# Side-chain replacements in a nanobody against a carrier domain-containing protein

Target, a carrier domain-containing protein from Paracoccaceae: MTKLDADQVIAWTTKYLTDFLDLPPEAFDLDAEFAALGLDSVDSVIIGGAFEETFNCEIDATLFLRNANLRSLIDDLRQSGLVA

Starting nanobody, numbered sequentially along the chain: QVQLVESGGGLVQPGGSLRLSCVDSRSIIEYYIVNWYRQAPGKERELVAALNVVDSTNYADSVKGRFTISRDNAKNTVYLQMRDLKPEDTAVYYCNLESLDRGGENPWGQGTQVTVSS

A model of the two together, with the target as the first chain:
């Protein structure tokens, strides 16, 4: 099985969060904290489900909750073997 | 691997227009920051325009109002529309797909020559 490309995950998550939270286009980078952008625990679960549907994969339901930003999330996914 | 092909360059009179294209059939350009750079003889390569994944743009001061970067994700193609061209725009133009995760180490294409002659 081919692991997911980090650029795909980063781009997808950036687009999803920007649209979902109605963010200005420049607000998001790898180190922007999800909580500071307005993401709450319910939203984290919703985004996790959307992630699974988009990439046809299974992730831990707490992935977005336990990672403060996108950089941490990518590192987490690499450690679990889902991202290259 | 990313393999970029730039096209659309040529010889144009001052005040003229050109549209450059960049395509890579192996990449989904939607997932990258897209950059256009240029390099004139004897000068360092400089960033001309950038388009991020949420379509926010950034331009060099020297081209603001004259150049427009865009993409067509369905065609996996990036464009640089150049208007009101000036002799100082003469350069080889390169597109580049930038990965923030890997520190931007993507290969460069061969470039396309733009020559603006008086």
């Amino acid at each position: 099985m081919t692991k997911l490309d980090a650029d795909q995950v980063i781009a997808w998550t950036t687009k999803y969060l920007t649209d979902f939270l109605d963010l200005p286009p420049e607000a998001f980078d790898l180190d922007a904290e999800f909580a500071a952008l307005g993401l709450d625990s319910v939203d984290s679960v919703i985004i996790g489900g959307a992630f699974e549907e988009t990439f046809n994969c299974e992730i831990d339901a707490t992935l977005f909750l336990r990672n403060a930003n996108l950089r941490s999330l990518i590192d987490d996914l690499r450690q679990s073997g889902l991202v290259a | 691997q990313v393999q970029l092909v730039e096209s659309g360059g040529g010889l144009v009179q001052p005040g003229g227009s050109l549209r450059l294209s960049c395509v890579d059939s192996r990449s989904i350009i939607e997932y990258y920051i897209v950059n256009w750079y240029r390099q004139a003889p004897g000068k360092e390569r400089e960033l001309v325009a950038a388009l991020n994944v949420v379509d926010s743009t950034n331009y060099a001061d020297s081209v603001k109002g004259r150049f427009t970067i865009s993409r067509d994700n369905a065609k996996n193609t990036v464009y640089l529309q150049m208007r009101d061209l000036k002799p100082e725009d003469t350069a080889v133009y390169y597109c580049n797909l930038e990965s923030l995760d890997r520190g931007g180490e993507n290969p460069w294409g061969q470039g396309t020559q733009v020559t603006v002659s008086s």

All structures and binding outcomes reported here were computed, and none was measured.

Round 1. Leu100Asn replaced a CDR3 leucine that grazed target Asp7 and Leu30. The variant was predicted to bind more weakly, and the starting design remained the parent sequence. No reliable binding geometry emerged, but a polar amide probably suited this partly hydrophobic site less well.

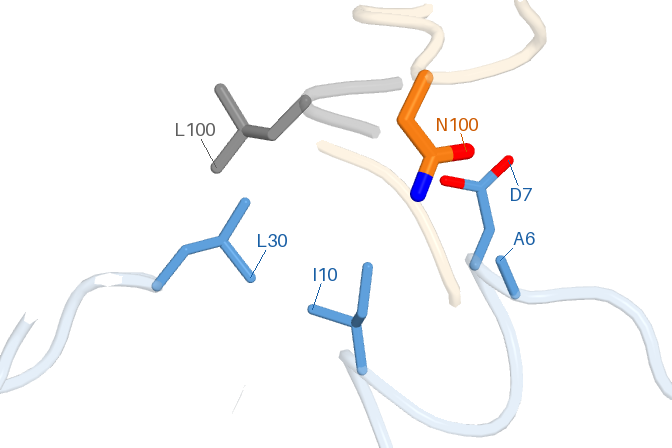
Leu100Asn overlaid on the parent pose near target Asp7, Ile10 and Leu30, with the old side chain gray, the new one orange and target residues blue. The close-ups each come from a single predicted structure, whose polar contacts are dashed; some don't hold up in repeat predictions, and the text doesn't count them.

Round 2. Tyr31Phe and Ser99Ile removed two hydroxyl groups. In CDR1, Tyr31 had rested against target Gln8 and Ala11, while Ser99 in CDR3 had hydrogen-bonded to target Asp7. Predicted affinity fell, and both were discarded. The complex could not be modelled confidently. Isoleucine cannot make serine's side-chain hydrogen bond, although neither replacement was tested alone.

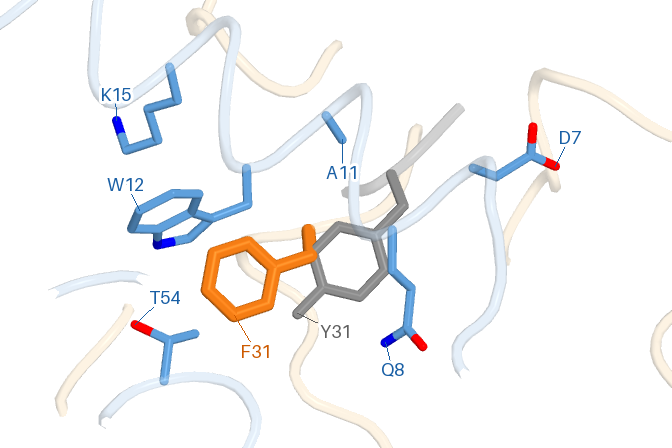
Tyr31Phe near target Asp7, Gln8, Ala11 and Lys15.

Round 3. Tyr31Phe was paired with Leu100Phe, altering the contact with target Gln8 and Ala11 and the marginal one with target Asp7 and Leu30. The predicted effect was negative, leaving the parent sequence unchanged. Without a dependable structure, the cause could not be assigned to either phenylalanine.

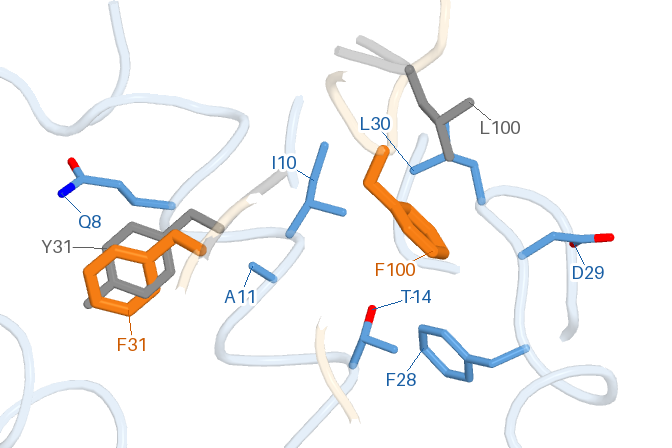
Leu100Phe and Tyr31Phe with target Gln8, Ile10, Ala11, Phe28 and Leu30.

Round 4. Asp101Lys reversed the charge of a CDR3 residue that lay against target Ala6 and Ile10 and formed a salt bridge with target Arg78. It was predicted to destabilize the complex and was dropped. The binder's placement was uncertain, but lysine would plausibly turn the attraction to Arg78 into repulsion.

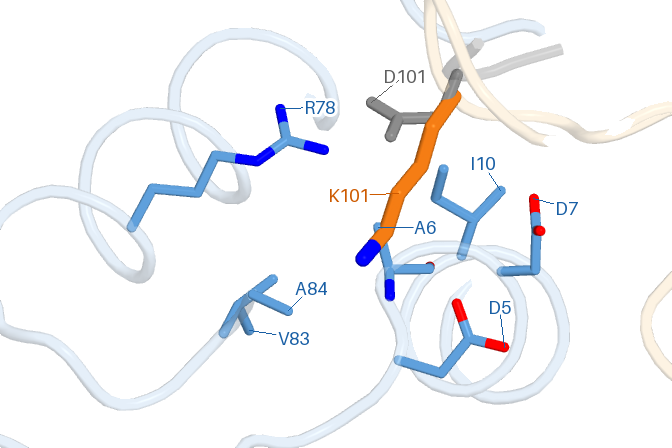
Asp101Lys overlaid on the parent pose near target Ala6, Ile10 and Arg78.

Round 5. Tyr32Arg in CDR1 and Ser56Tyr in CDR2 changed residues touching target Asp7 and Pro25, respectively. The pair was predicted to bind more tightly and became the parent sequence. Arg32 added a salt bridge to Asp7, and Tyr56 covered both Pro25 and Glu26 of the target loop. Binder Asn52 gained a hydrogen bond to the Pro25 backbone. Charge pairing and broader loop coverage together probably outweighed two costs: binder Glu30 lost its salt bridge to target Lys15, and binder Arg102 approached the like-charged target Arg71.

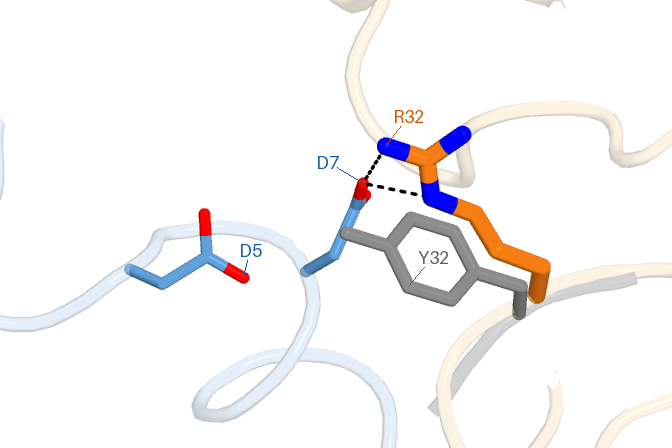
Tyr32Arg beside target Asp5 and Asp7.

Round 6. Tyr31Trp enlarged a residue now touching target Asp7 and Gln8, while Asn52Tyr replaced the hydrogen-bond partner of the target's Pro25 backbone. Predicted affinity fell sharply, and neither was kept. No trustworthy pose was obtained; crowding by either larger ring and loss of the hydrogen bond were both possible causes.

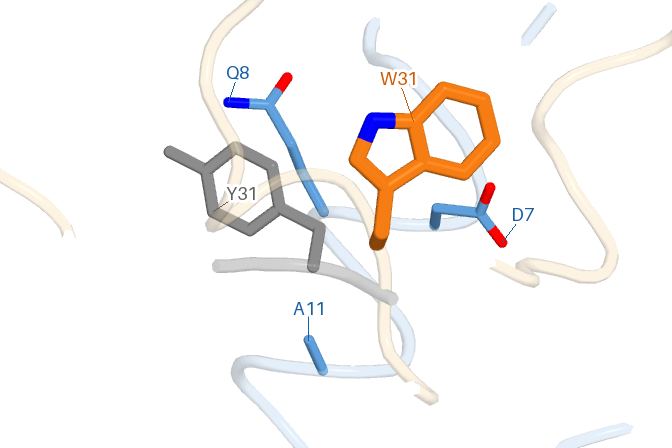
Tyr31Trp overlaid on the parent pose near target Asp7, Gln8 and Ala11.

Round 7. Arg32Tyr and Asp101Ser replaced the binder's salt-bridge partners for target Asp7 and Arg78. The variant was predicted to bind far worse and was rejected. It had no well-defined position on the target, perhaps because both charge pairs were removed at once.

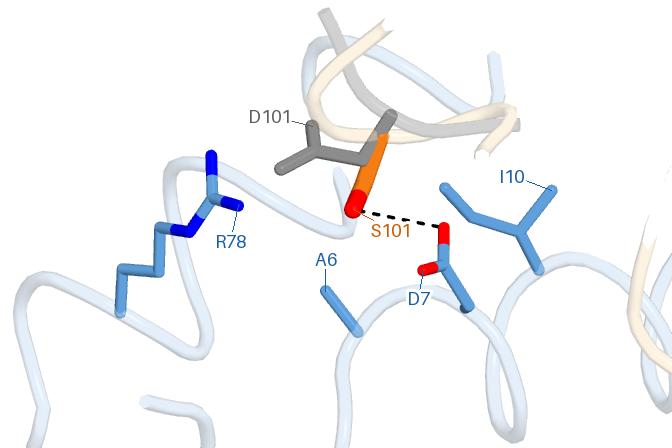
Asp101Ser with target Ala6, Asp7, Ile10 and Arg78.

Round 8. Asp101Ser was tested alone. Besides bridging to target Arg78, the aspartate touched target Ala6 and Ile10 and made a backbone hydrogen bond to target Asp7. Predicted affinity was essentially unchanged, and the parent sequence stood. Ser101 kept the backbone bond and added another hydrogen bond to Asp7, possibly offsetting its lost contacts and looser packing by binder Arg32. This implicated Arg32Tyr in the previous loss, at least alongside Ser101.

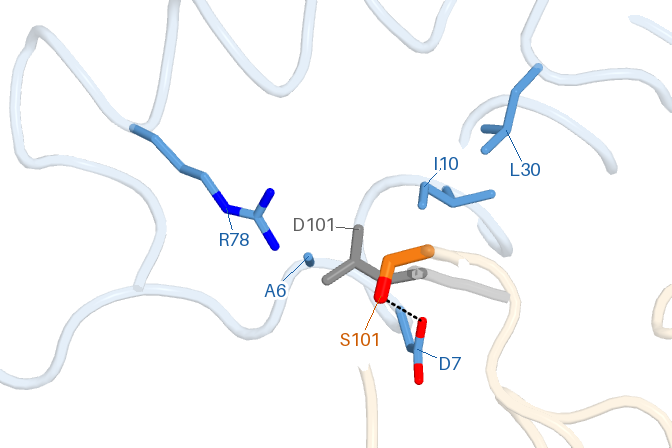
Asp101Ser near target Ala6, Asp7, Ile10, Leu30 and Arg78.

Round 9. Glu30Asp and Tyr31Ser shortened adjacent CDR1 residues. Glu30 had no persistent target contact, whereas Tyr31 lay against target Asp7 and Gln8. Predicted affinity rose, and both entered the parent sequence. Asp30 made a backbone hydrogen bond to target Lys15 and Ser31 still touched Gln8, although binder Val53 lost contact with target Ala11. The smaller side chains may have let CDR1 settle better against the helix, but their contributions were not separated.

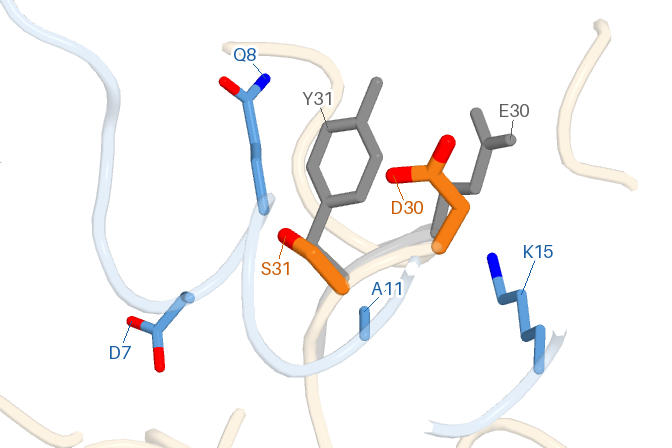
Tyr31Ser and Glu30Asp with target Asp7, Gln8, Ala11 and Lys15.

Round 10. Ser99Lys replaced the serine hydrogen-bonded to target Asp7. It was predicted to stabilize the complex and joined the parent sequence. Lys99 lay against Asp7 and gave it a second salt bridge, the likely source of the gain. Elsewhere, binder Ile33 reached target Phe28, binder Val54 traded target Pro25 for Thr14, and binder Asn52 moved its hydrogen bond to the target's Glu26 backbone. Binder Arg102 no longer sat near target Arg71.

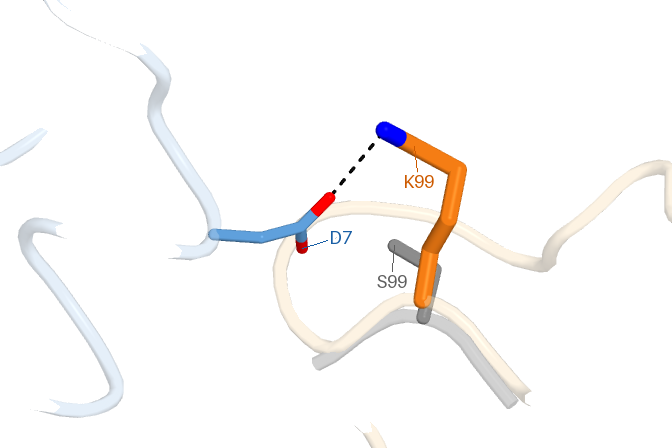
Ser99Lys beside target Asp7.

Round 11. Asp101Ser was repeated in the new parent sequence, where Asp101 still met target Ala6, Asp7, Ile10 and Arg78. This time it was predicted to bind much more weakly, so aspartate stayed. Ser101 bonded to Asp7 as before, but binder Ile33 and Leu100 lost target Phe28, Tyr56 lost target Ala27, and Arg102 returned toward target Arg71. The Arg78 salt bridge may have helped hold the newer arrangement, which would explain why a previously tolerated replacement now failed.

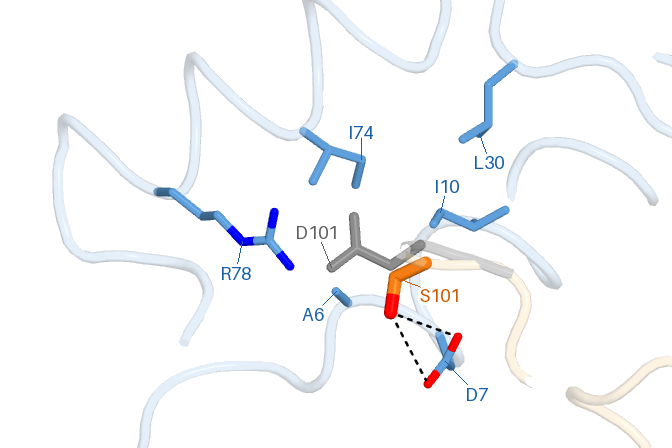
Asp101Ser among target Ala6, Asp7, Ile10, Ile74 and Arg78.

Round 12. Leu100Arg altered a residue that now nestled against target Ile10, Ala11 and Phe28, with a backbone hydrogen bond to target Asp7. The predicted effect was strongly negative, and leucine was retained. No convincing complex was modelled, consistent with the cost of burying a charge in a hydrophobic patch.

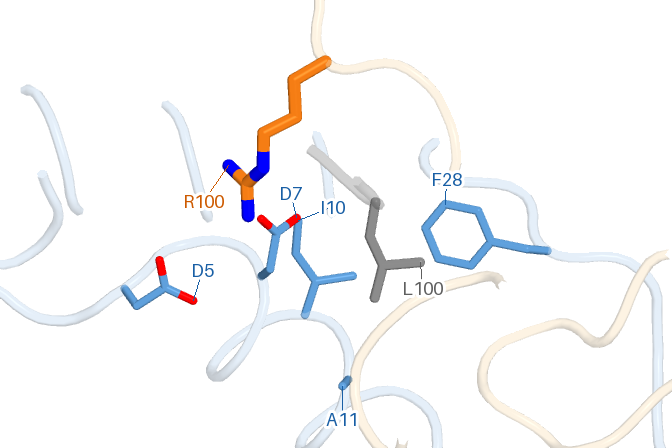
Leu100Arg overlaid on the parent pose near target Asp7, Ile10, Ala11 and Phe28.

Round 13. Asp55Tyr changed a CDR2 residue that only brushed target Pro25. Predicted affinity fell steeply, and the replacement was set aside. The variant could not be placed reliably, and so slight an original contact did not explain the loss.

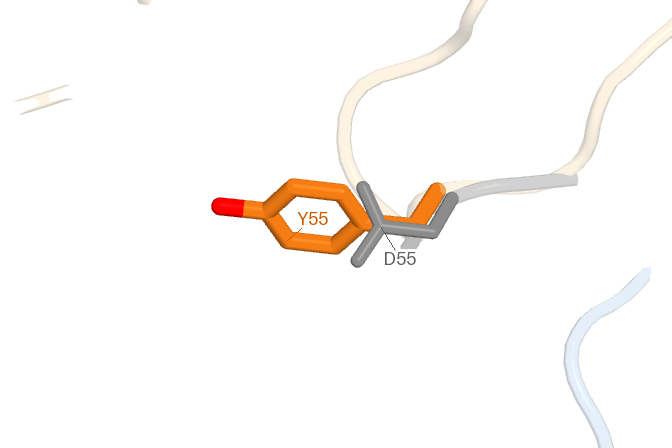
Asp55Tyr overlaid on the parent pose, with no target residue near enough to draw.

Round 14. Leu100Ile moved the branch point of the side chain contacting target Ile10, Ala11 and Phe28. It was predicted to bind far worse and was not adopted. Ile100 kept Ile10 and the backbone bond to target Asp7 but exchanged Ala11 and Phe28 for target Leu30. Binder Ile33, Asn52 and Tyr56 also lost contacts with the target loop. The patch apparently required leucine's shape as well as its hydrophobicity.

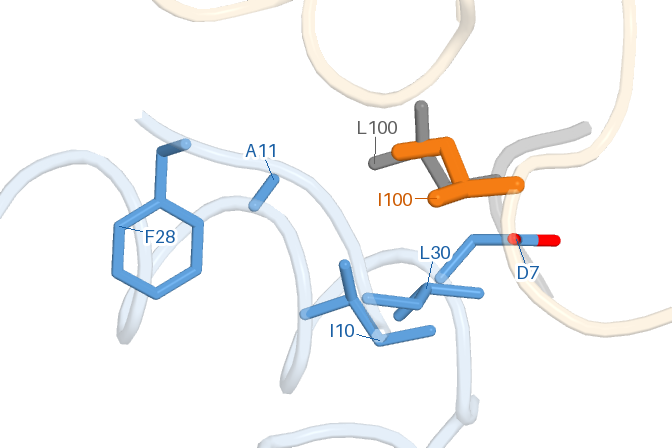
Leu100Ile with target Asp7, Ile10, Ala11, Phe28 and Leu30.

Round 15. Ser31Ala removed the hydroxyl from the residue touching target Gln8. This was predicted to destabilize the complex substantially, and serine remained. Ala31 touched both Gln8 and target Asp7, while binder Arg32 lost its packing against Asp7 and Ile33 lost target Phe28. The hydroxyl may have helped position CDR1, although no hydrogen bond to the target accounted for this.

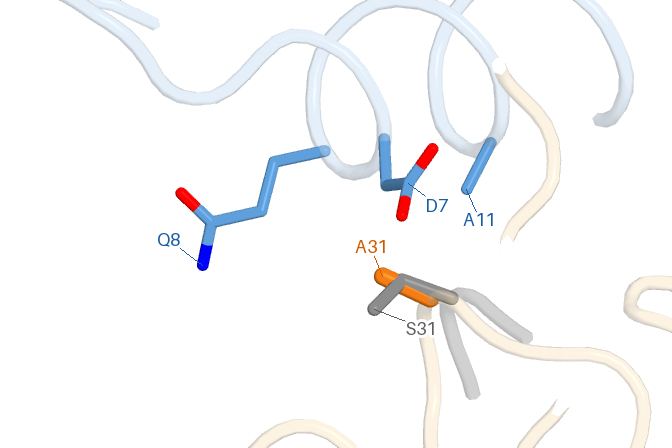
Ser31Ala near target Asp7, Gln8 and Ala11.

Round 16. Asp101Ser and Arg102Gln neutralized two binder residues near target Arg78, the first its salt-bridge partner and the second a like charge. The variant was predicted to bind more weakly and was discarded. Ser101 hydrogen-bonded to target Asp7, Gln102 scarcely reached Arg78, and binder Ile33 and Leu100 lost target Phe28. The penalty was smaller than for Asp101Ser alone in round 11, suggesting that relieving the repulsion partly compensated.

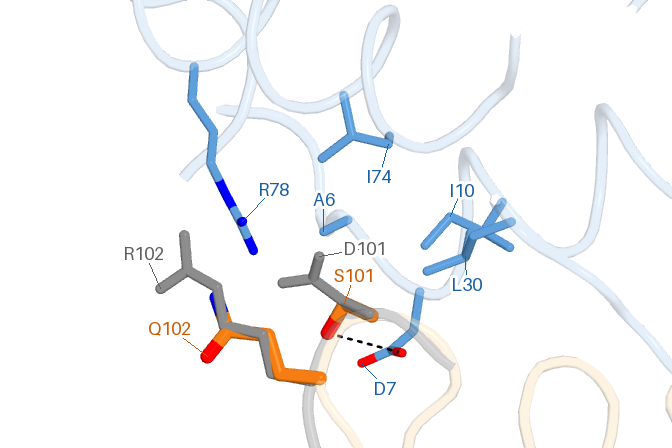
Asp101Ser and Arg102Gln near target Ala6, Asp7, Ile10 and Arg78.

Round 17. Lys99Arg and Leu100Ile changed a salt-bridge partner of target Asp7 and the residue against target Ile10, Ala11 and Phe28. Predicted affinity fell markedly, and the parent sequence was kept. Arg99 bridged to target Asp5 and Asp7, and binder Arg32 also reached Asp5. However, Ile100 lost Ala11 and Phe28, and the loop contacts lost in round 14 disappeared again. Extra charge pairs apparently could not rescue isoleucine's poorer fit.

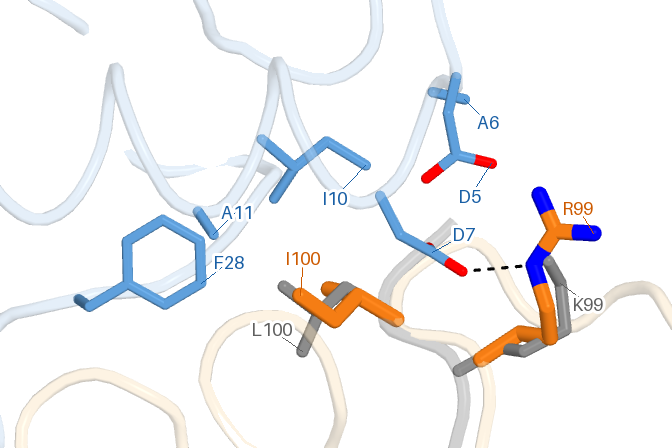
Leu100Ile and Lys99Arg with target Asp5, Asp7, Ile10, Ala11 and Phe28.

Round 18. Asp30Trp and Asp101Met replaced the binder residues that made the backbone hydrogen bond to target Lys15 and the salt bridge to target Arg78. The predicted effect was large and negative, so both were rejected. Trp30 lay against target Gln8 and Ala11, and Met101 against target Ile10 and Ile74. Both original interactions vanished, as did the Lys99 bridge to target Asp7 and the Ile33 contact with target Phe28. The added nonpolar contact probably could not repay these losses, although neither replacement was isolated.

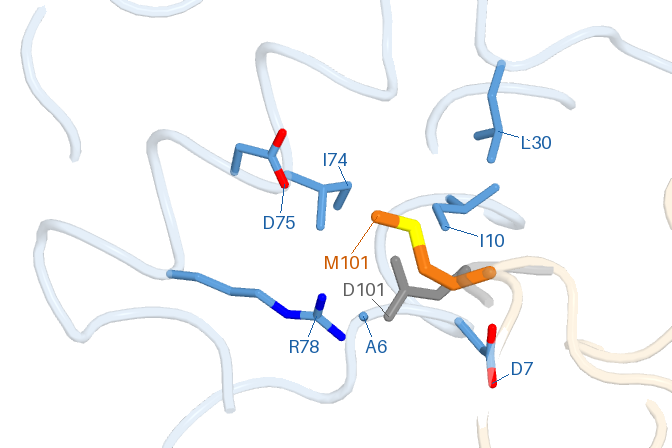
Asp101Met near target Asp7, Ile10, Ile74 and Arg78.

The best design overall was the parent sequence from round 10, carrying Glu30Asp, Tyr31Ser, Tyr32Arg, Ser56Tyr and Ser99Lys. It was predicted to bind much more tightly than the starting nanobody, with moderate confidence in the modelled interface.

Final sequence: QVQLVESGGGLVQPGGSLRLSCVDSRSIIDSRIVNWYRQAPGKERELVAALNVVDYTNYADSVKGRFTISRDNAKNTVYLQMRDLKPEDTAVYYCNLEKLDRGGENPWGQGTQVTVSS

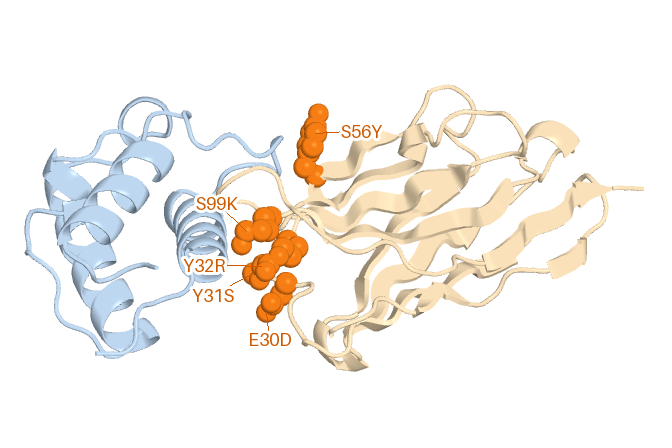
The final complex, with the target pale blue, the binder pale orange and side chains differing from the start as orange spheres.

The predictions favored positive side chains at binder positions 32 and 99, paired with target Asp7, and aspartate at 101, paired with target Arg78. Between these charges, they favored leucine at 100 against target Ile10, Ala11 and Phe28, with binder Ile33 also meeting Phe28. Binder Asp30 and a small, polar Ser31 lined the target helix alongside Val53 and Val54, while Asn52 and the aromatic Tyr56 held the target loop from Pro25 to Ala27.

The predictions argued against polar, charged or differently branched residues at binder position 100, a positive charge at 101 or its neutralization in the final design, alanine at 31 and tyrosine at 55. Larger rings at 30, 31 and 52 fared poorly, but only in combination with other replacements. New contacts brought no predicted benefit when the hold on target Phe28 was lost.